# Shaping a Nanobody Against L-Fucose Mutarotase

Target, L-fucose mutarotase: MLKGIHPAISPDLLKILAEMGHGDELVLSDAHFPAHQLHHKVVRADGISINSLLTGITPLFEFDTYTEAPLIMMQAVEGDSLDPAVEQSYLQTIKSAVGNVPKLARMDRFAFYERAKQAYAVVITGETAKYGNIIIKKGVTPVK

Starting nanobody, numbered sequentially rather than by an antibody scheme: EVQLVESGGGLVQAGGSLRLSCVASGITLSSYENAWYRQPPGNERDWVATIFEDFKAYADSVKGRFTVSRDNAKNTLYLQMNSLEPEDTATYYCWDSDREIWGQGTLVTVSS

A model of the two together, with the target as the first chain:
């Protein structure tokens, strides 16, 4: 355990966060996401919710400003609907930590899978919310 | 009002090419995900291609043959379809994720 590091952040996840450069992306996936099939670098966060991870990550993570939407979530498939509370809870967690809410875009499920293959890493979590997967894009950390 | 209008569909022989256009009015395409979908006769709508900023992705069945692009000055999404096959026969729809809206569709028929 380190001072200032949230208990939800494993040593492996902390290493990933430090390794990521400007513009690298991290997937925080729900428990059903096919992480091991899609990506060679998977960190497991079994039993941990995405909100708990976001609480720990956001104090350490600068969001990219060179994109219109540094947050990407999955769009519901035709005939299904999104639970707006899932997105709202993630955005509130981020707002509480950084004061502003980065823009969020929705992406088709299969395009999301293709985007996830290009990410720096995938964190498979214990999140059970439908369409609860989120990709976050790292910016430049200011030195002050 | 917000509208997406597809055009460029038609009858083409296998091996041929078509370029589909989707003109947006009432919204700006430049900042969010836009996608092409297709609905083959008697089937559900399938994802074809996505563009989001510099990112492009394609369904496995169309990789190397189809190219998605966007002209922000004309507020228009394009789908260039090369080496068309009979299996590409479908009504093609454009999609804008920000407004969660579909176009009316344009029919592409590929004859063998």
């Amino acid at each position: 355990m380190l001072k200032g590091i949230h208990p939800a952040i494993s040593p492996d996840l902390l290493k990933i966060l430090a390794e990521m450069g400007h513009g690298d992306e991290l997937v925080l996936s729900d428990a059903h996401f096919p992480a091991h099939q899609l990506h060679h670098k998977v960190v497991r966060a079994d039993g941990i919710s995405i909100n708990s991870l976001l609480t720990g990550i956001t104090p350490l993570f600068e969001f990219d400003t060179y994109t219109e939407a540094p947050l990407i979530m999955m769009q519901a498939v035709e005939g299904d609907s999104l639970d707006p509370a899932v997105e709202q809870s993630y955005l509130q967690t981020i707002k509480s930590a950084v004061g502003n809410v980065p823009k969020l875009a929705r992406m088709d499920r299969f395009a999301f899978y293709e985007r996830a293959k290009q990410a720096y890493a995938v964190v498979i979590t214990g999140e059970t919310a439908k369409y609860g997967n989120i990709i976050i894009k790292k910016g430049v950390t200011p030195v002050k | 009002e917000v509208q997406l209008v597809e055009s460029g569909g038609g009858l083409v022989q296998a091996g041929g090419s078509l370029r589909l256009s989707c003109v947006a009015s009432g919204i700006t395409l430049s900042s969010y995900e836009n996608a092409w979908y297709r609905q083959p006769p008697g089937n559900e709508r399938d994802w074809v291609a996505t563009i989001f900023e510099d990112f492009k992705a394609y369904a496995d069945s169309v990789k190397g043959r189809f190219t998605v692009s966007r002209d922000n000055a004309k507020n228009t999404l394009y789908l260039q379809m090369n080496s068309l096959e009979p299996e590409d026969t479908a009504t093609y729809y454009c999609w804008d994720s920000d407004r969660e809206i579909w176009g009316q569709g344009t029919l592409v028929t590929v004859s063998s």

The structures and outcomes described here were computed, and none was measured in an experiment.

## Round 1

Phe55Asp, in the nanobody's CDR2, was predicted to weaken binding greatly relative to the starting design, which served as the template. Phe55 had rested against the target's Met107 and against Glu114, Arg115 and Gln118 on a helix. With aspartate there, the complex could not be modelled with confidence.

Those charged and polar side chains have hydrocarbon stems that an aromatic ring can cover. Aspartate probably offered too little surface to do so, while bringing a negative charge near the target's Glu114. The swap was discarded.

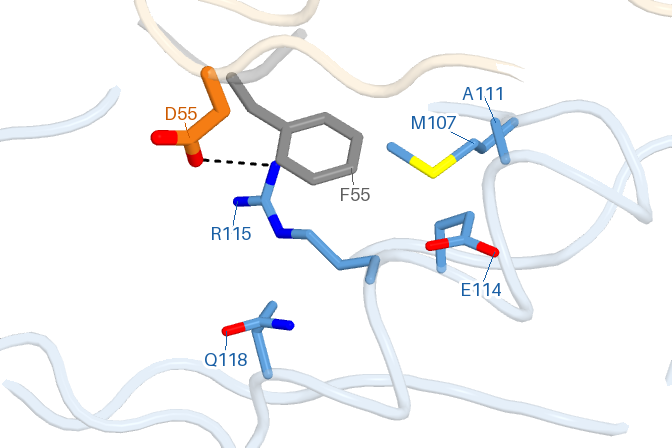
Phe55Asp beside target Met107, Glu114, Arg115 and Gln118, with the old side chain in gray, the new one in orange and target residues in blue. In every panel, a dashed line is a polar contact in that particular model; the text counts only contacts that most of the models share.

## Round 2

Glu33Gln + Thr50Val + Glu53Asp gave a much poorer predicted binder than the template. In CDR1, Gln33 gained a hydrogen bond to the backbone of target Arg106, and in CDR2, Val50 touched target Ala111 as threonine had. Asp53 kept a hydrogen bond to target Thr67, but lost both the packing against that residue and the bond to the Glu68 backbone.

Aspartate is one methylene shorter than glutamate, so insufficient reach was a plausible cause, although the swaps were not tested separately. The starting design stayed in place.

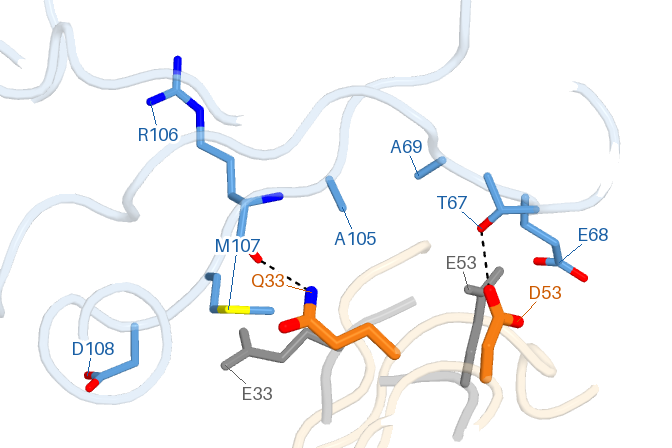
Glu53Asp and Glu33Gln with target Thr67, Glu68, Arg106 and Asp108.

## Round 3

With Ser31Leu + Glu33Ser + Phe55Trp, predicted affinity was far higher. Trp55 retained all of phenylalanine's partners, extended to target Ala111 and formed a hydrogen bond with Gln118. An indole suits such a mixed surface because it combines a broad nonpolar face with an NH donor. Leu31 lay against target Glu68 as serine had. Ser33, like glutamate, only grazed target residues 106 to 108, but it removed a negative charge near Asp108.

Elsewhere, the nanobody's Trp47 and Thr50 gained hydrogen bonds to target Asp108 as Tyr37 lost its own. The Ser97 backbone bonded to target Gln75, and nanobody Asp60 no longer sat close to the like charge of target Glu114. No single swap could be given the credit, and all three entered the new template.

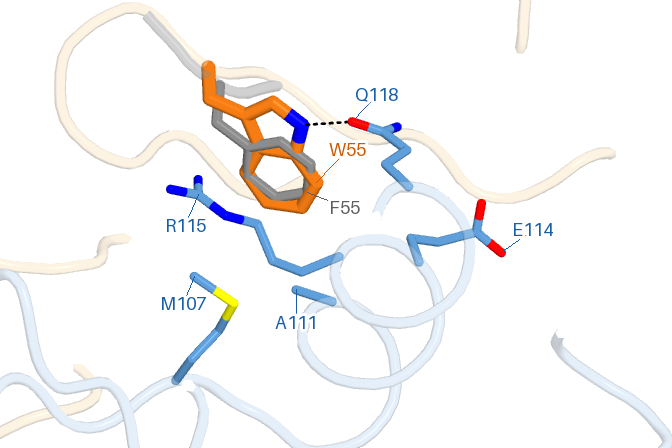
Phe55Trp among target Met107, Ala111, Glu114, Arg115 and Gln118.

## Round 4

Leu31His + Ser33Asp + Ser97Asp was markedly inferior by the score. His31 still touched target Glu68, and Asp33 made only glancing contact. In CDR3, Asp97 hydrogen-bonded to target Gln75 and lay against Arg106, but gave up serine's contact with Met107.

The nanobody gained some packing through Tyr32, Tyr37 and Trp47. However, it lost the salt bridge from its Arg45 to target Glu78, the bond from Asp98 to the Arg106 backbone and the contact of Glu100 with Gln75. Adding carboxylates near the target's Asp108 may have unsettled this region. The template was unchanged.

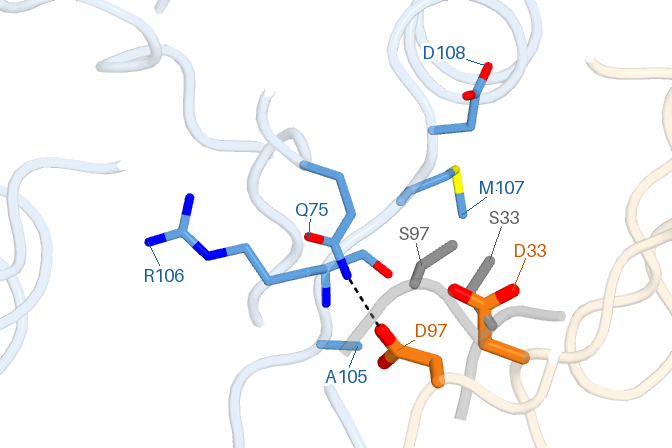
Ser97Asp and Ser33Asp near target Gln75, Arg106, Met107 and Asp108.

## Round 5

Ser33His + Ala57Pro + Glu100Ile sharply lowered predicted affinity. No reliable binding arrangement emerged, so only the old contacts offered clues. Ser33 had skirted target residues 106 to 108, Ala57 had touched target Glu114, and Glu100 had touched target Gln75. Histidine may have crowded the interface, or proline, with its restricted backbone, may have distorted the end of CDR2. None of the swaps was kept.

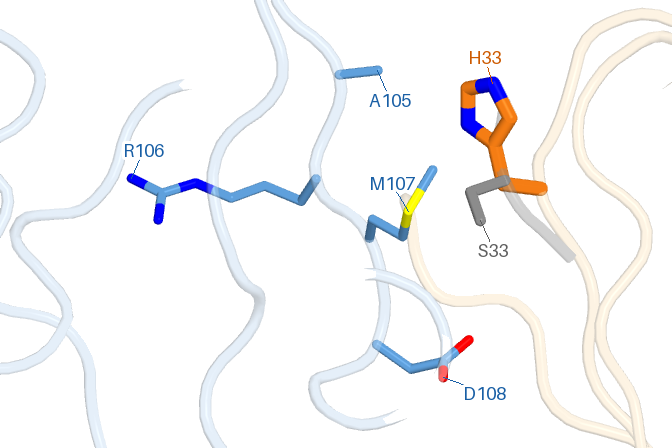
Ser33His next to target Ala105, Arg106, Met107 and Asp108.

## Round 6

Glu100Ala produced a better predicted binder. Alanine at this CDR3 position packed against target Gln75 just as glutamate had, so the contacts did not explain the gain. Glutamate had formed no salt bridge there, and removing it may have spared the cost of partly stripping water from an unpaired charge. Because the swap was made alone, the improvement could be assigned to it, and Ala100 joined the template.

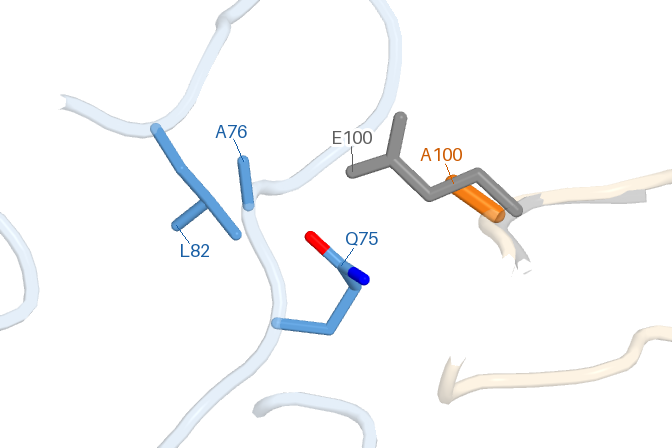
Glu100Ala with target Gln75, Ala76 and Leu82.

## Round 7

The combination Ser33Ala + Ala35His + Glu53Leu was predicted to weaken binding severely, and its position on the target was uncertain. In the template, Ser33 and Ala35 had been small residues only just reaching target Asp108, while Glu53 had hydrogen-bonded to target Thr67 and the Glu68 backbone. A leucine side chain cannot make those bonds, which was one likely cost, though the other swaps may have contributed. The template was retained.

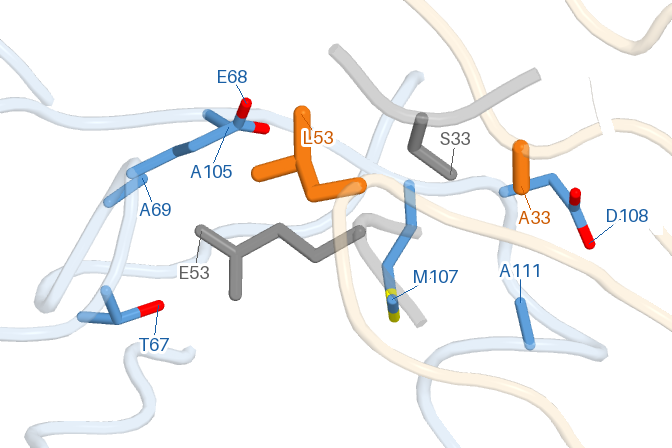
Glu53Leu and Ser33Ala with target Thr67, Glu68, Met107 and Asp108.

## Round 8

Leu31Phe + Thr50Tyr + Ser97Asp yielded a far poorer predicted binder, without a dependable model of the complex. Leu31 had touched target Glu68, Thr50 had bonded to target Asp108 while packing against Ala111, and Ser97 had contacted target Gln75 and Met107. Tyrosine preserves a hydroxyl but holds it much farther from the backbone, so it may not have fitted threonine's space. Asp97 had also appeared in the loss of round 4, again with other swaps. The variant was set aside.

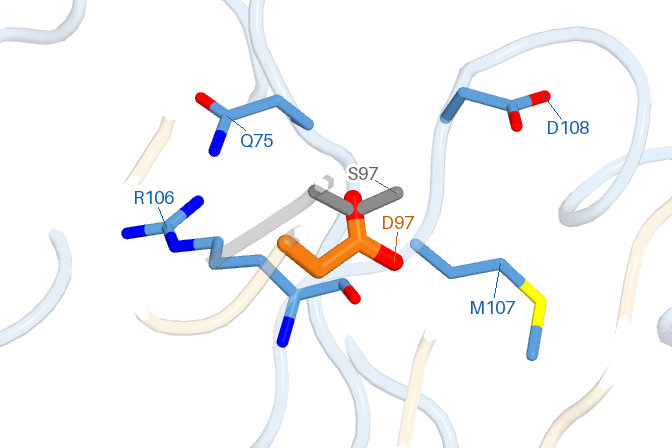
Ser97Asp beside target Gln75, Arg106, Met107 and Asp108.

## Round 9

After Phe52Pro, predicted affinity fell steeply, and the nanobody could not be placed confidently on the target. Phe52, in CDR2, had covered a largely nonpolar patch formed by target Ile72, Ala105 and Met107, with Arg115 alongside. Proline has little reach and lacks a backbone NH. It probably left the patch uncovered, and may also have bent the loop carrying the nanobody's Glu53 and Trp55. The template kept Phe52.

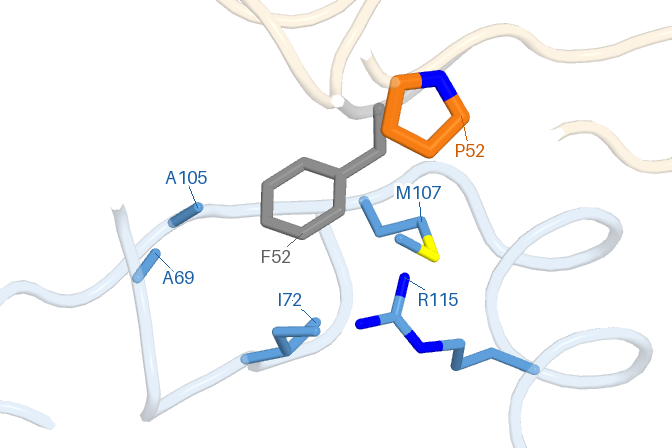
Phe52Pro facing target Ile72, Ala105, Met107 and Arg115.

## Round 10

By the score, Thr50Ser + Phe52Asp + Asp98Gln was far inferior to the template. Asp52 formed a salt bridge with target Arg115 and still touched Met107, but no longer reached Ile72 or Ala105. Ser50 kept the bond to target Asp108 and, lacking threonine's methyl group, lost Ala111. Gln98 made no lasting contact, and the nanobody's Ser97 took over the bond to the target's Arg106 backbone while leaving Met107.

A new salt bridge thus seemed poor compensation for lost nonpolar packing. These swaps were dropped.

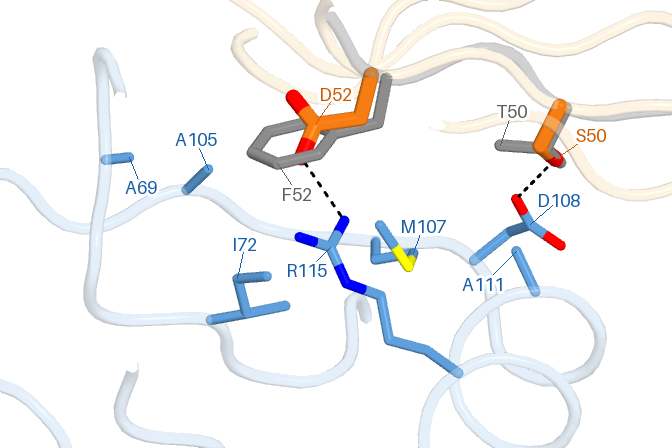
Phe52Asp and Thr50Ser with target Ile72, Met107, Asp108, Ala111 and Arg115.

## Round 11

Ala35His + Glu53Leu + Asp98Gly was predicted to weaken binding. The nanobody shifted on the target, with His35 and Ser33 bonding to target Asp108 and Phe52 touching Arg106. In exchange, Thr50 lost its bond to Asp108, and both it and Trp47 left target Ala111. Leu53 touched target Glu68 without glutamate's hydrogen bonds, and Gly98 lost the bond to the Arg106 backbone.

The new contacts apparently displaced existing ones without repaying their loss. The template stood.

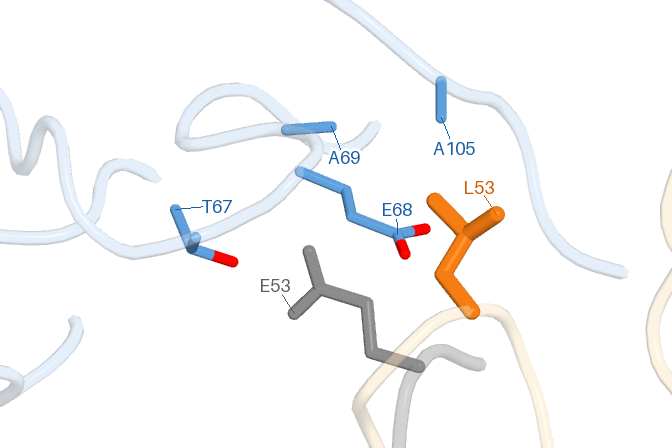
Glu53Leu near target Thr67, Glu68 and Ala69.

## Round 12

Thr50Leu + Phe52Ala + Ala100Val made a much poorer predicted binder, for which no trustworthy pose was found. Leucine removed the hydroxyl with which Thr50 had bonded to target Asp108. Alanine at 52 was probably too short to cover target Ile72 and Met107, while valine added bulk beside target Gln75. The individual costs could not be separated, and nothing was carried forward.

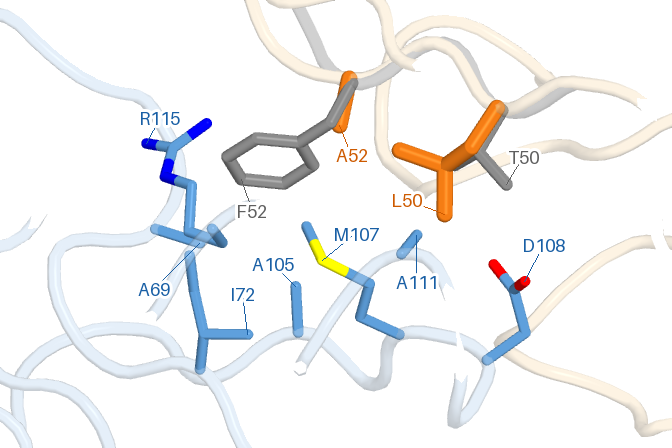
Phe52Ala and Thr50Leu laid onto the template's pose, with target Ile72, Met107, Asp108 and Ala111.

## Round 13

Predicted affinity was far lower with Thr50His + Phe52Leu + Asp98Ser. His50 preserved threonine's contacts with target Asp108 and Ala111 and added Met107. Leu52 covered target Ile72, Ala105 and Met107, gaining Ala69 and losing Arg115. Ser98 only brushed target Gln75 and no longer bonded to the Arg106 backbone, which the nanobody's Ser33 engaged instead. Ser97 lost contact with target Met107.

The CDR2 contacts looked sound, so the loosened CDR3 or the extra bulk at 50 may have been responsible. The template did not change.

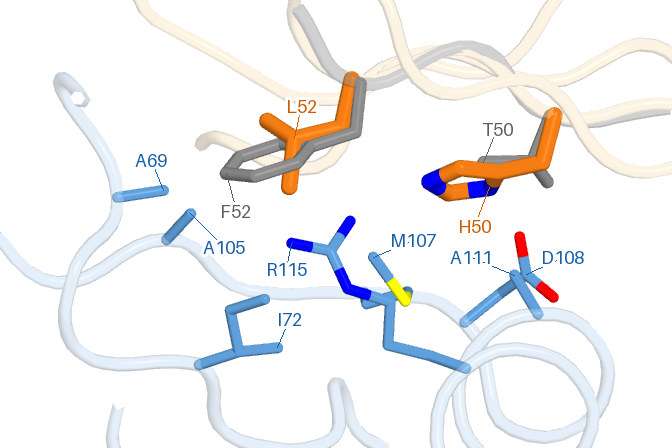
Phe52Leu and Thr50His among target Ala69, Ile72, Met107, Asp108 and Ala111.

## Round 14

Leu31Ile + Ser33Pro + Ala100Gln was inferior by the score. Ile31 made less contact with target Glu68 than leucine had, and Gln100 touched target Gln75 as alanine had. Pro33 packed against target Ala105, but the nanobody's Phe52 lost that same partner, and Ser97 lost target Met107. Proline may have intruded on its neighbours' packing. The variant was not adopted.

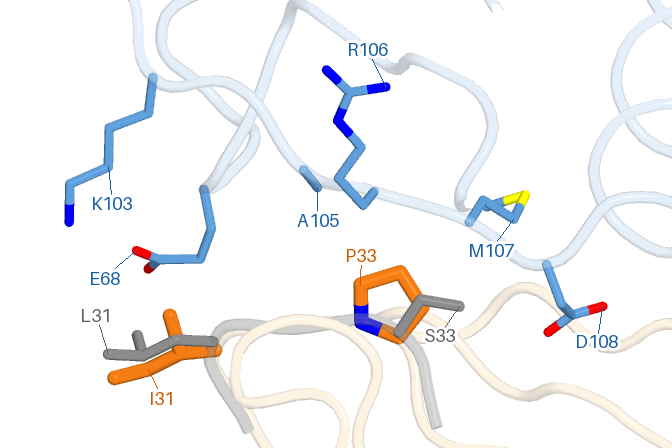
Ser33Pro and Leu31Ile with target Glu68, Ala105 and Met107.

## Round 15

Tyr32Ser + Phe52Leu + Asp98Asn was predicted to strengthen binding. Neither residue at CDR1 position 32 made sustained contact with the target. Leu52 kept target Ile72 and Met107 and gained Ala69, while giving up Ala105 and Arg115. Asn98 preserved the hydrogen bond to the target's Arg106 backbone, offering nearly the shape of aspartate without its charge.

The contacts did not single out a source for the gain. Leu52 had also been present in round 13, which suggested that the accompanying swaps accounted for the different outcomes. This variant became the template.

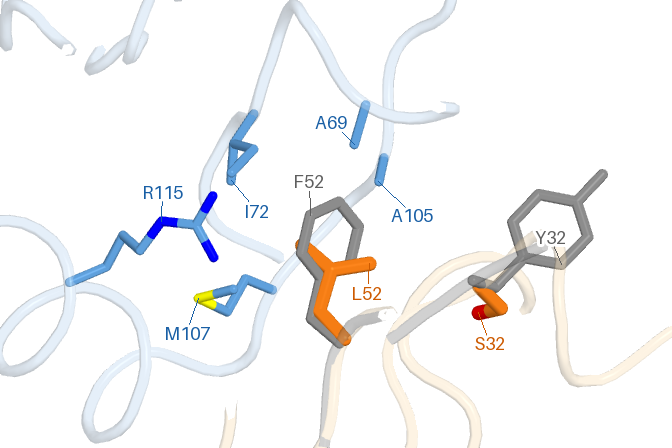
Phe52Leu and Tyr32Ser, shown with target Ala69, Ile72, Ala105 and Met107.

## Round 16

Leu31Met + Ser33Lys + Leu52Asn left predicted affinity far below the template's, with no convincing model of the complex. Leu31 and Ser33 had touched the target only lightly, whereas Leu52 had packed against target Ala69, Ile72 and Met107. Asparagine resembles leucine in size, but its polar amide probably suited this patch poorly. Lysine might have paired with target Asp108, yet may have been too long for the space. The swaps were rejected.

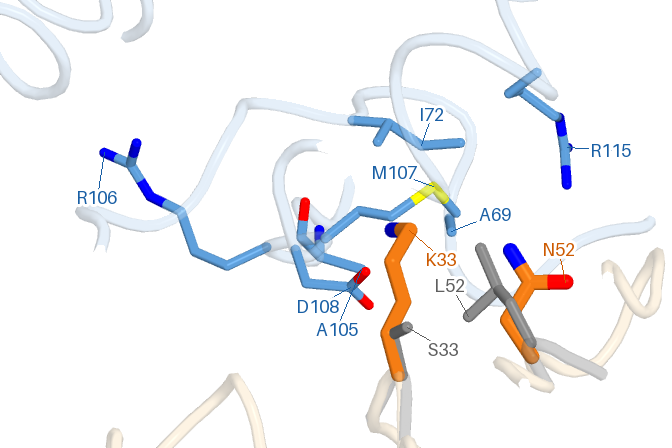
Leu52Asn and Ser33Lys laid onto the template's pose, with target Ala69, Ile72, Met107 and Asp108.

## Round 17

With Leu52Met + Ser97His + Ala100Val, the nanobody was a far poorer predicted binder. Met52 kept target Ile72 and Met107 and traded Ala69 for Ala105, while Val100 still touched target Gln75. His97 retained the backbone bond to Gln75 and the packing against Arg106, but lost serine's contact with Met107 and its bond to the target's Asp108 backbone. An imidazole probably could not fit where the small hydroxyl had, though the other swaps could share the blame. The template was kept.

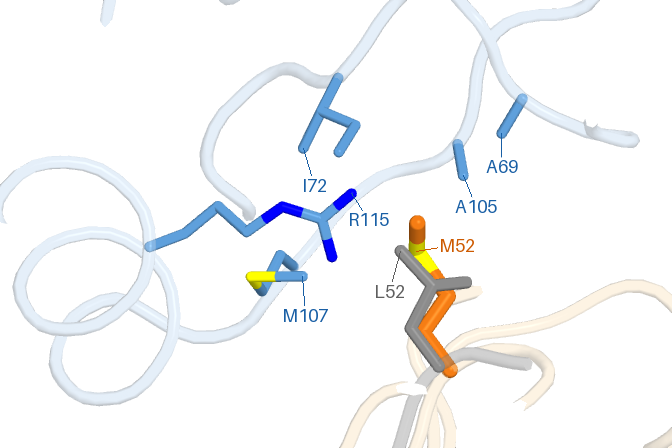
Leu52Met against target Ala69, Ile72, Ala105 and Met107.

## The Final Design

The best design was that of round 15, carrying Ser31Leu + Tyr32Ser + Glu33Ser + Phe52Leu + Phe55Trp + Asp98Asn + Glu100Ala. It was a far better predicted binder than the starting nanobody, and its interface was modelled with confidence.

Final sequence: EVQLVESGGGLVQAGGSLRLSCVASGITLSLSSNAWYRQPPGNERDWVATILEDWKAYADSVKGRFTVSRDNAKNTLYLQMNSLEPEDTATYYCWDSNRAIWGQGTLVTVSS

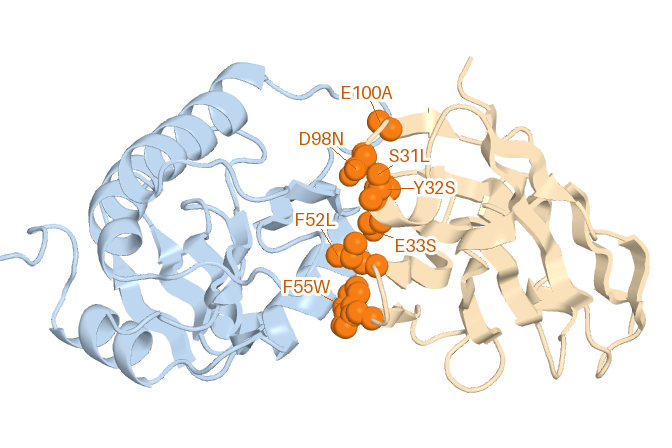
The whole final complex, with the target in pale blue, the nanobody in pale orange and side chains that differ from the start as orange spheres.

## What the Target Wants

The predictions favored nonpolar coverage around target Met107, supplied largely by CDR2. Nanobody position 55 suited a large aromatic, with tryptophan lying along the target helix and bonding to Gln118. Position 52 suited leucine or phenylalanine against target Ile72 and Met107.

Around this core, the favored designs held well-placed polar groups. The nanobody's Tyr37, Trp47 and Thr50 bonded to target Asp108, Arg45 paired with Glu78, and Glu53 reached Thr67 and the Glu68 backbone. In CDR3, Ser97 and Asn98 bonded to the target backbone at Asp108 and Arg106, respectively. Small, neutral residues were favored at nanobody positions 33 (serine) and 100 (alanine).

The clearest swaps to avoid were Phe55Asp and Phe52Pro, each predicted to be very damaging alone. Combined swaps also argued, less directly, against polar or tiny residues at 52, bulk at 33, 50 or 97, and replacing Glu53. New hydrogen bonds or salt bridges did not raise predicted affinity when they came with the loss of established packing.